A minibinder against a Halobacteriovorax peptidase domain protein

Our starting design was a minibinder of 63 residues, modelled with one of its strands lying along a strand of the target, a peptidase S24/S26A/S26B/S26C domain-containing protein from an unclassified Halobacteriovorax. Every structure and change in binding described here was predicted by computation, and none was observed.

The target: MIHTNNYSEFLAIKQEIQEKKLFFIKIVSDSMEPLLNVGSKYTVVPVNLNQLKQFDIILFWQNDRPNAHFYWGKHLAGNIKGHMSRSLKYPSDVDLPIKDEYILGIIPIKLKLRHKIIFLWRYYFSKV

The starting binder: MYEVGDYVYITFEVADDQTLAVRVTKAQYEKYKDNPELLQKLKDYAKRAAEEDDTSNLPPELQ

This is the structural model for those sequences.
Amino acid sequence: MIHTNNYSEFLAIKQEIQEKKLFFIKIVSDSMEPLLNVGSKYTVVPVNLNQLKQFDIILFWQNDRPNAHFYWGKHLAGNIKGHMSRSLKYPSDVDLPIKDEYILGIIPIKLKLRHKIIFLWRYYFSKV
Amino acid sequence: MYEVGDYVYITFEVADDQTLAVRVTKAQYEKYKDNPELLQKLKDYAKRAAEEDDTSNLPPELQ
């Protein structure tokens, strides 16, 4: 097995989310602003994948780092399989699919109407 | 609140768009769910853990 620091970090985070009574992740990307603020910490809950629903904020491992975006369903058609996500900043951008094992949990914020409106406006505006 | 395996995650909204989640056993959840004093102590634990970045110990009354 090729040992890398990035894969070891992934395994450590995955284990901590399941073992700790409270686990916090610090947000370093503006991709979910104004809902998640850069530099702020948020708790993470592990989840059963069959319970994920649209607009859950999933924490997932991709591009050698943790990422947080909205869950956007499972893609099962064709040669591309996996869980789909969309950011609040660029909601019309199609993110790479996420394999089951790389979904770490959710950030359990109760989503408010204003954030859904921001998402839908950005989605519609960016397509025009 | 979320049920995951043998555990329950109890959530507390502590500010606008700020939620804390604490893992407890199902037995602890049944003990706490109808006891506002225990739920408040759990919320206080969660707030302290968030501020101090220390998640190691539940208070004895919550064990």

In the binder's third strand, Thr19 and Ala21 made backbone hydrogen bonds to target Thr43. At one end of the interface, binder Glu13, Asp16 and Asp17 faced a basic patch formed by target Lys112 and Arg114. At the other, binder Arg23 bonded to the target's backbone. The binder's first two strands covered target Val45, Pro46 and Pro108, and its second helix lay over target Leu22 and Phe24. Each step altered the working design, meaning the best binder so far, and was judged against it.

The first step changed Asp17 to Lys and Ala49 to Ser. Asp17, in a loop, had touched target Leu35, formed salt bridges with Lys112 and Arg114, and hydrogen-bonded to His115. Ala49, in the second helix, had grazed target Leu22 and Phe24. Predicted binding strength was far lower than for the working design. Lys17 reached the backbone of target Pro34 and lay against Leu35 and His115, but the salt bridges were gone, as was Ala21's bond to target Thr43. A positive charge probably suited this basic patch poorly, though either substitution could have contributed.

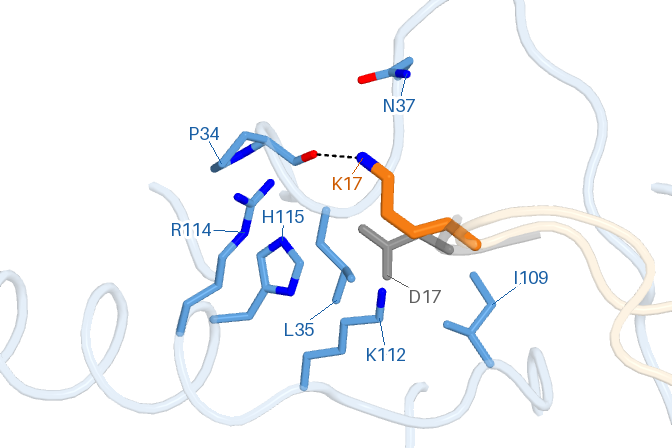
Asp17 to Lys, with the old side chain in gray, the new one in orange, and target residues including Lys112, Arg114 and His115 in blue. Here and below, any dashes link polar atoms that lie close in one sampled model; only those that persist from model to model count as bonds in the text.

The next step changed Tyr9 to Ser and Asp16 to Met. Tyr9, in the second strand, had covered target Val45 and Pro46, while Asp16, in the loop, had paired with target Lys112 and Arg114. Carrying both, the design was predicted to be a weaker binder. Ser9 retained only Val45, Met16 merely leaned on Arg114, and binder Asp17 lost its bridge to Lys112. Less nonpolar cover and less charge pairing were both plausible costs.

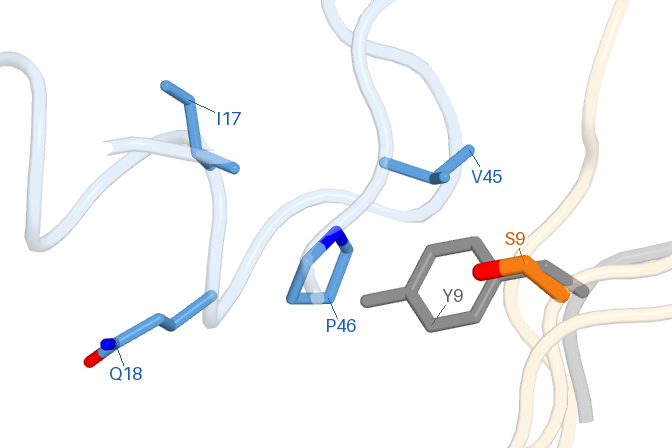
Tyr9 to Ser, beside target Val45 and Pro46.

Then came Asp17 to Asn, at the salt bridges to the basic patch, with Leu58 to Met, in a loop resting on target Lys21. The modelled grip neither tightened nor loosened appreciably, and the working design stayed as it was. Asn17 kept only its contact with target Leu35, and Met58 hardly reached Lys21. Asp17's salt bridges therefore looked dispensable, unless the methionine somehow compensated.

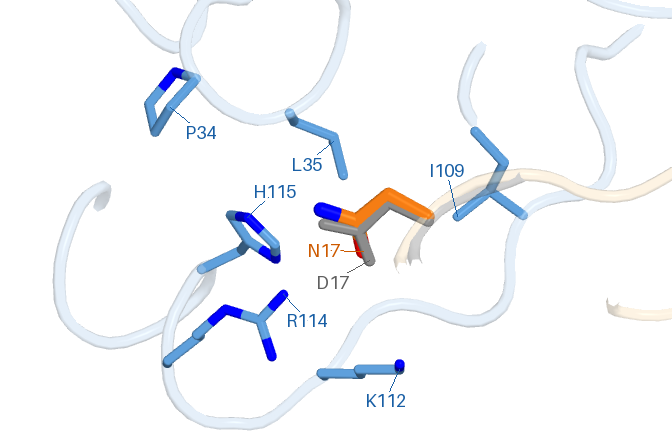
Asp17 to Asn, with target Leu35, Lys112, Arg114 and His115.

Another step made Asp17 to Lys alone, again replacing a partner of target Lys112 and Arg114. The substitution was computed to be unfavorable to binding. Lysine found the same contacts as before, while binder Asp16 lost its bridge to Lys112 and Thr19 its bond to target Thr43. Since neutral asparagine had been tolerated, the reversed charge or longer side chain was the likely trouble. The loss was smaller than in the first step, suggesting that Ser49 had done harm of its own.

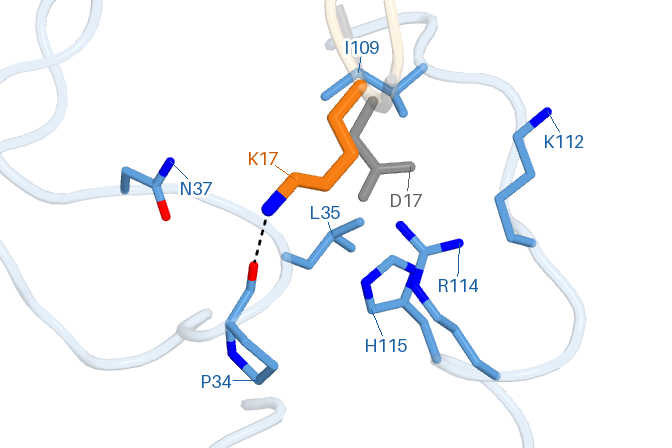
Asp17 to Lys, with target Pro34, Leu35, Lys112 and Arg114.

Next, Asp17 to Tyr was paired with Ala21 to Tyr. The aspartate had faced the basic patch, and the alanine had bonded through its backbone to target Thr43. In the prediction, this pair hurt binding badly. The binder could not be placed reliably, leaving no new contacts to read. The bulky rings may have crowded the interface, but their effects could not be separated.

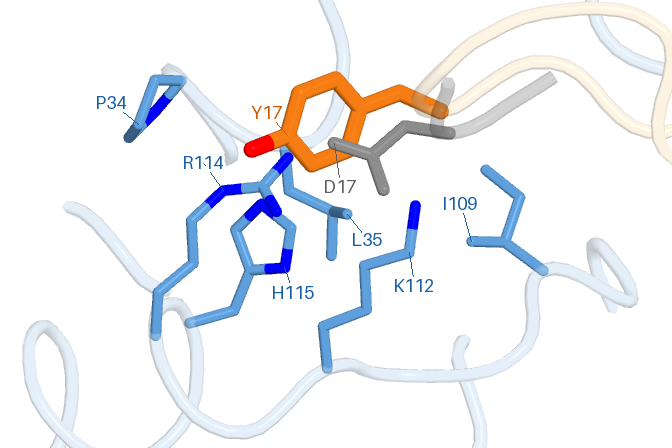
Asp17 to Tyr, with the variant laid onto the earlier design's pose near target Leu35, Lys112 and Arg114.

Ala49 to Glu followed, at the helix position lightly touching target Leu22 and Phe24. Computed binding strength fell far below that of the working design, and no dependable arrangement of the complex emerged. A larger, charged side chain probably fitted poorly against these nonpolar residues. A light contact need not mean there is room to spare.

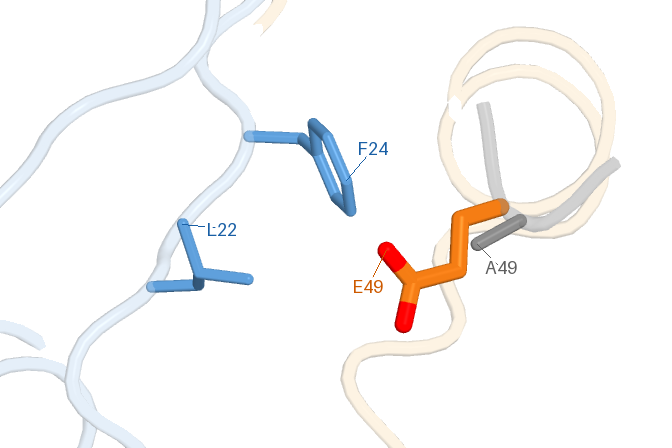
Ala49 to Glu, beside target Leu22 and Phe24.

The following step changed Arg23 to Tyr in the third strand. The arginine had hydrogen-bonded to the backbone of target Gln18 and Glu19, and had both touched target Lys21 and paired with its backbone. The variant was expected to be a much weaker binder, and its position on the target was uncertain. Arginine can donate hydrogen bonds to several carbonyls at the end of a helix, a job tyrosine probably could not take over.

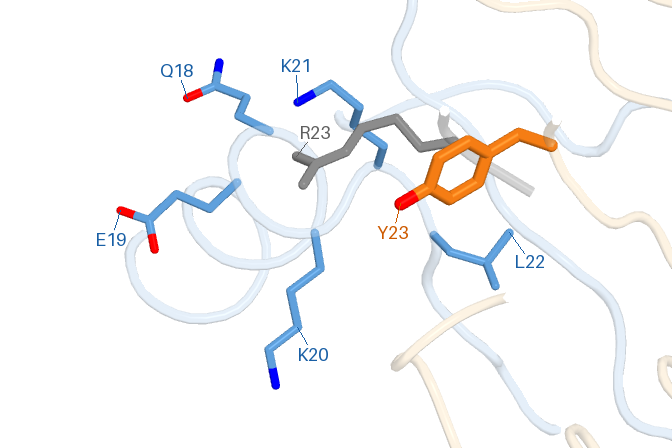
Arg23 to Tyr, with target Gln18, Glu19 and Lys21.

Ala21 to Asn then came with Ala49 to Phe, replacing the alanine bonded to target Thr43 and the one near target Leu22 and Phe24. The predicted grip loosened greatly. The binder sat differently, with Asn21 bonding to the backbone of target Trp72, Lys74 and Leu76, and Phe49 against target Leu76, Asn79 and Lys81. One or both larger side chains may have been incompatible with the original fit.

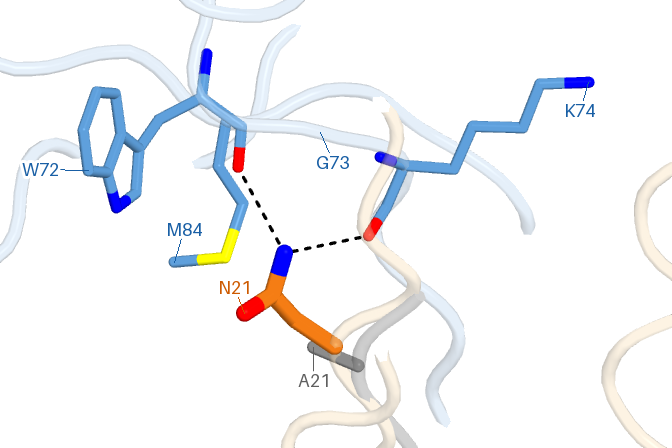
Ala21 to Asn, with the old binder laid onto the new pose near target Trp72, Lys74 and Met84.

Next were Glu3 to Gly and Tyr9 to Asn. Glu3, in the first strand, had brushed target Asn48 and Gln51, and Tyr9 had covered target Val45 and Pro46. Together they were modelled as strongly unfavorable to binding, with no trustworthy placement. Glycine may have destabilized the strand, while asparagine, like serine earlier, lacked tyrosine's broad ring.

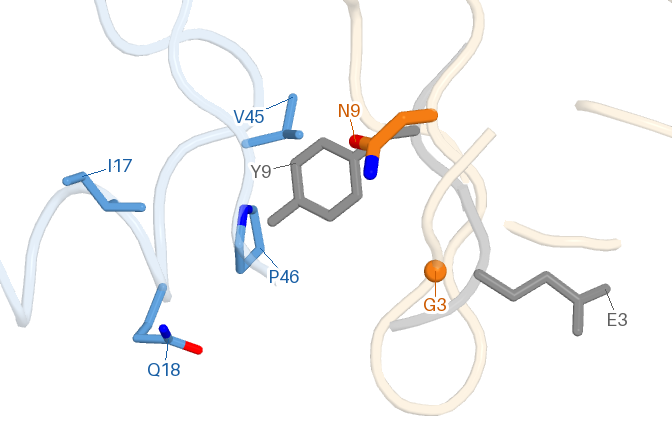
Tyr9 to Asn and Glu3 to Gly, with target Val45 and Pro46.

Glu13 to Gly altered the second-strand residue that formed a salt bridge with target Lys112. This was predicted to hurt binding severely, and the model gave no clear picture of the complex. The missing charge could have been responsible, but so could glycine's flexibility within a strand.

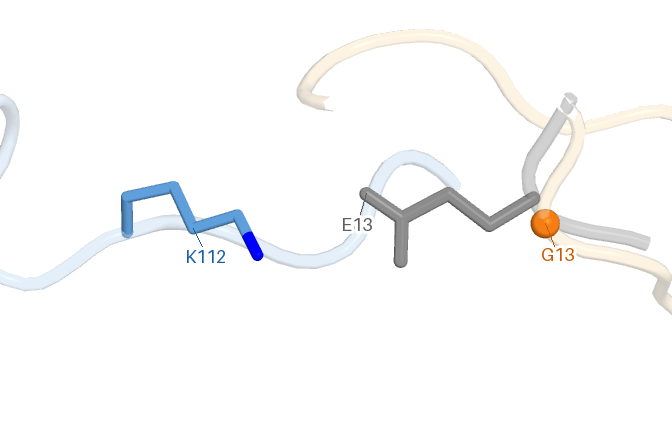
Glu13 to Gly, beside target Lys112.

Asp17 to Asn returned at the basic patch, now with Thr19 to Glu. Thr19 had bonded to target Thr43 and nestled against Pro108 and Ile109. Predicted binding strength was lower than for the working design. Asn17 touched only target Leu35. Glu19 kept the nonpolar contacts, but both it and Ala21 lost their bonds to Thr43. Given the earlier tolerance of Asn17, suspicion fell on glutamate, which favors strands less than threonine does and brought charge to a nonpolar spot.

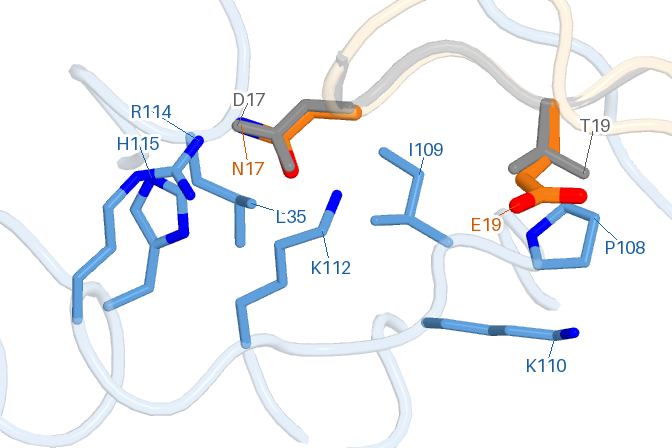
Asp17 to Asn and Thr19 to Glu, with target Leu35, Pro108, Ile109 and Lys112.

Then Asp53 to Phe changed a loop residue just within reach of target Phe24 and Lys41. Carrying it, the design was predicted to be a stronger binder, and it became the working design. Phe53 itself only skimmed Lys41, while binder Tyr2 gained contact with target Val47 and binder Glu3 a backbone hydrogen bond to target Gln51. A ring may have suited these surroundings better than a carboxylate, but the local contacts did not explain the gain.

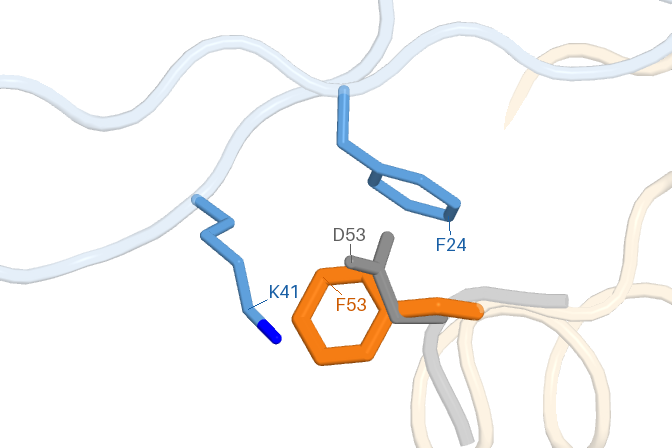
Asp53 to Phe, beside target Phe24 and Lys41.

On that background came Glu3 to Gln and Asp17 to Leu. Glu3 had its new bond to target Gln51, and Asp17 had engaged target Leu35, Arg114 and His115. The computed grip loosened sharply. Gln3 bonded to target Asn48 instead, and Leu17 lay against target Leu35, Ile109 and His115 without polar bonds. Position 17 may prefer a small polar residue, although the change at position 3 could also have mattered.

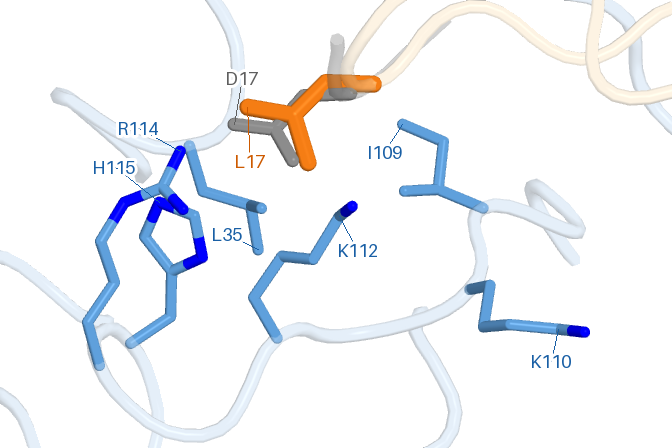
Asp17 to Leu, with target Leu35, Ile109, Arg114 and His115.

Another step combined Arg23 to Gln with Ala49 to Gln. Arg23 had held the backbone of target Gln18, Glu19 and Lys21, despite that lysine's like charge, and Ala49 had sat near target Leu22 and Phe24. The pair was predicted to be highly unfavorable to binding, and no placement was convincing. Glutamine was perhaps too short at 23 and too large at 49, consistent with the single substitutions at each.

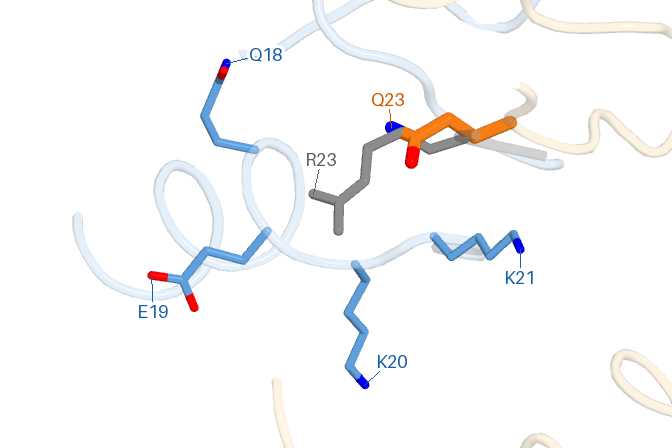
Arg23 to Gln, with target Gln18, Glu19, Lys20 and Lys21.

Ala50 to Val was then joined by Asn57 to Lys. Ala50, in the second helix, had rested on target Phe24, while Asn57, in a loop, had no lasting partner. By the model's estimate, these hurt binding greatly. Val50 still met Phe24 and Lys57 stayed free, but binder Tyr2, Glu3 and Gln18 lost contacts with target Val47, Gln51 and Tyr42, respectively. Branched valine may have disturbed the helix and shifted the binder, though it was not tested alone.

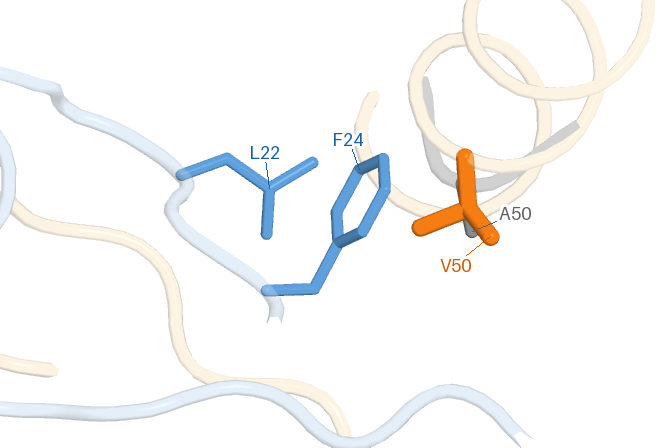
Ala50 to Val, beside target Leu22 and Phe24.

Next came Leu20 to Gln and Ala21 to Lys in the third strand, where leucine had touched target Phe24 and alanine had bonded to target Thr43. Expected binding strength was far below the working design's. The binder moved, with Gln20 bonding to the backbone of target Ser92 and binder Lys21 to that of target Val94. Long polar side chains probably disfavored the original strand pairing.

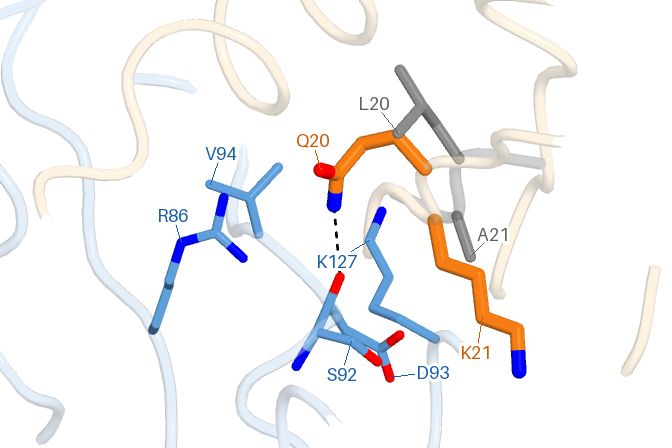
Ala21 to Lys and Leu20 to Gln, with the old binder laid onto the new pose near target Ser92, Asp93 and Val94.

The following step changed binder Gln18 to Tyr and Ser56 to Pro. Gln18, in the third strand, had leaned on target Tyr42, and Ser56, in a loop, had made no regular contact. With both, the design was computed to be a stronger binder, and both were carried forward. Tyr18 kept Tyr42 and added a hydrogen bond to the backbone of target Lys41, while Pro56 stayed clear of the target. Binder Ala49 settled onto target Leu22, and binder Leu20 left target Phe24. The tyrosine may have reinforced the strand pairing, or proline may have stiffened its loop.

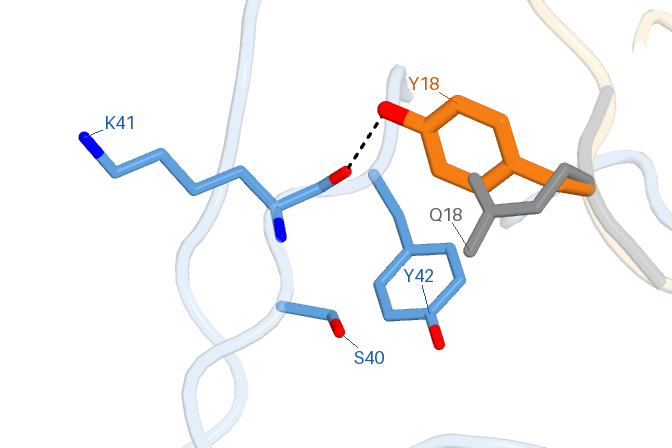
Gln18 to Tyr, with target Ser40, Lys41 and Tyr42.

Then came Lys31 to Arg and Thr55 to Ser. Lys31, in the first helix, had no consistent target partner, and Thr55, in a loop, had touched target Leu22. The predicted grip tightened, and both substitutions entered the working design. Arg31 remained unengaged, but Ser55 met target Lys20 and hydrogen-bonded to the backbone of Lys21 and Leu22. Losing a methyl group plausibly let the residue approach more closely, although a contribution from Arg31 could not be excluded.

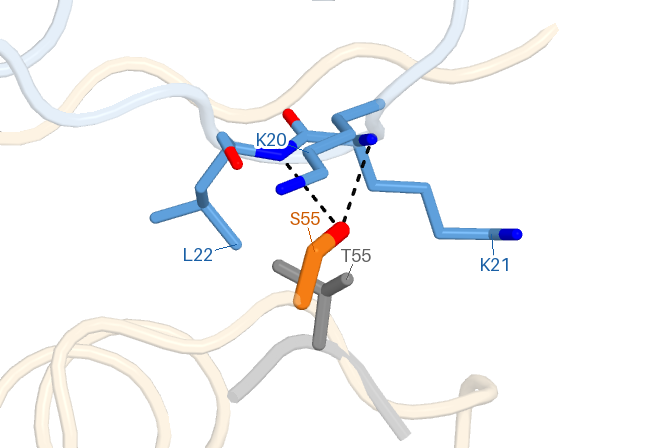
Thr55 to Ser, with target Lys20, Lys21 and Leu22.

Val4 to Ile was tried with Glu13 to Asp. Val4, in the first strand, had touched target Pro46, and Glu13 had paired with target Lys112. In the working design, these were modelled as unfavorable to binding and were not kept. Ile4 added contacts with target Val47 and Asn48, but Asp13 no longer held Lys112, and binder Glu3 lost its bond to target Gln51. Aspartate was probably too short despite its charge, and isoleucine may have nudged the first strand.

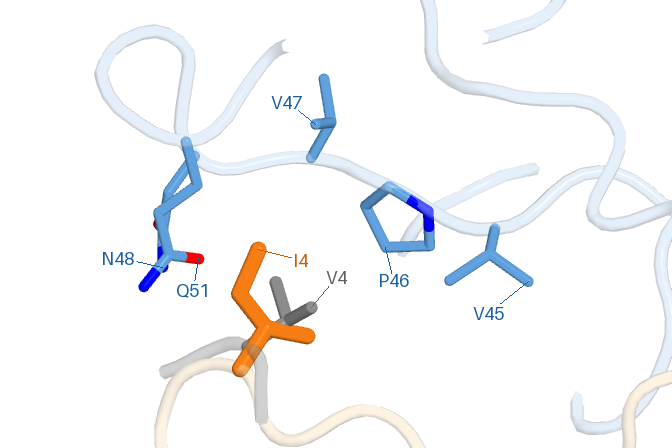
Val4 to Ile, with target Pro46, Val47, Asn48 and Gln51.

The best design overall thus carried Gln18 to Tyr, Lys31 to Arg, Asp53 to Phe, Thr55 to Ser and Ser56 to Pro. It was predicted to bind far better than the start, with a confidently modelled interface in which Phe53 now lay against target Phe24 and Lys41.

Its sequence: MYEVGDYVYITFEVADDYTLAVRVTKAQYERYKDNPELLQKLKDYAKRAAEEFDSPNLPPELQ

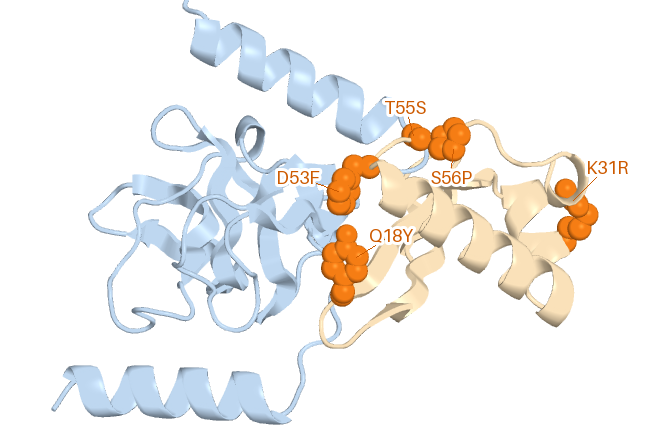
The whole final complex, with the target in pale blue, the binder in pale orange, and side chains that differ from the start as orange spheres.

So what did this target want? The predictions favored a binder strand paired at target Thr43, with threonine at 19, alanine at 21, and arginine at 23 to hold the target's backbone. They favored nonpolar cover over target Val45, Pro46 and Pro108, supplied by binder Tyr2, Val4, Tyr9 and Thr11. At the basic patch they favored an acid with glutamate's reach at 13, probably aspartate at 16, and a small acidic or neutral polar residue at 17. Near target Leu22 and Phe24, they favored alanines at 49 and 50 and phenylalanine at 53. Tyr18 and Ser55 added hydrogen bonds to the target's backbone, though each arrived with a second substitution.

The predictions argued against positive charge at binder position 17, glycine in the contacting strands, and larger side chains in place of the alanines at 21, 49 and 50, a warning clearest at 49, where a substitution was tested alone.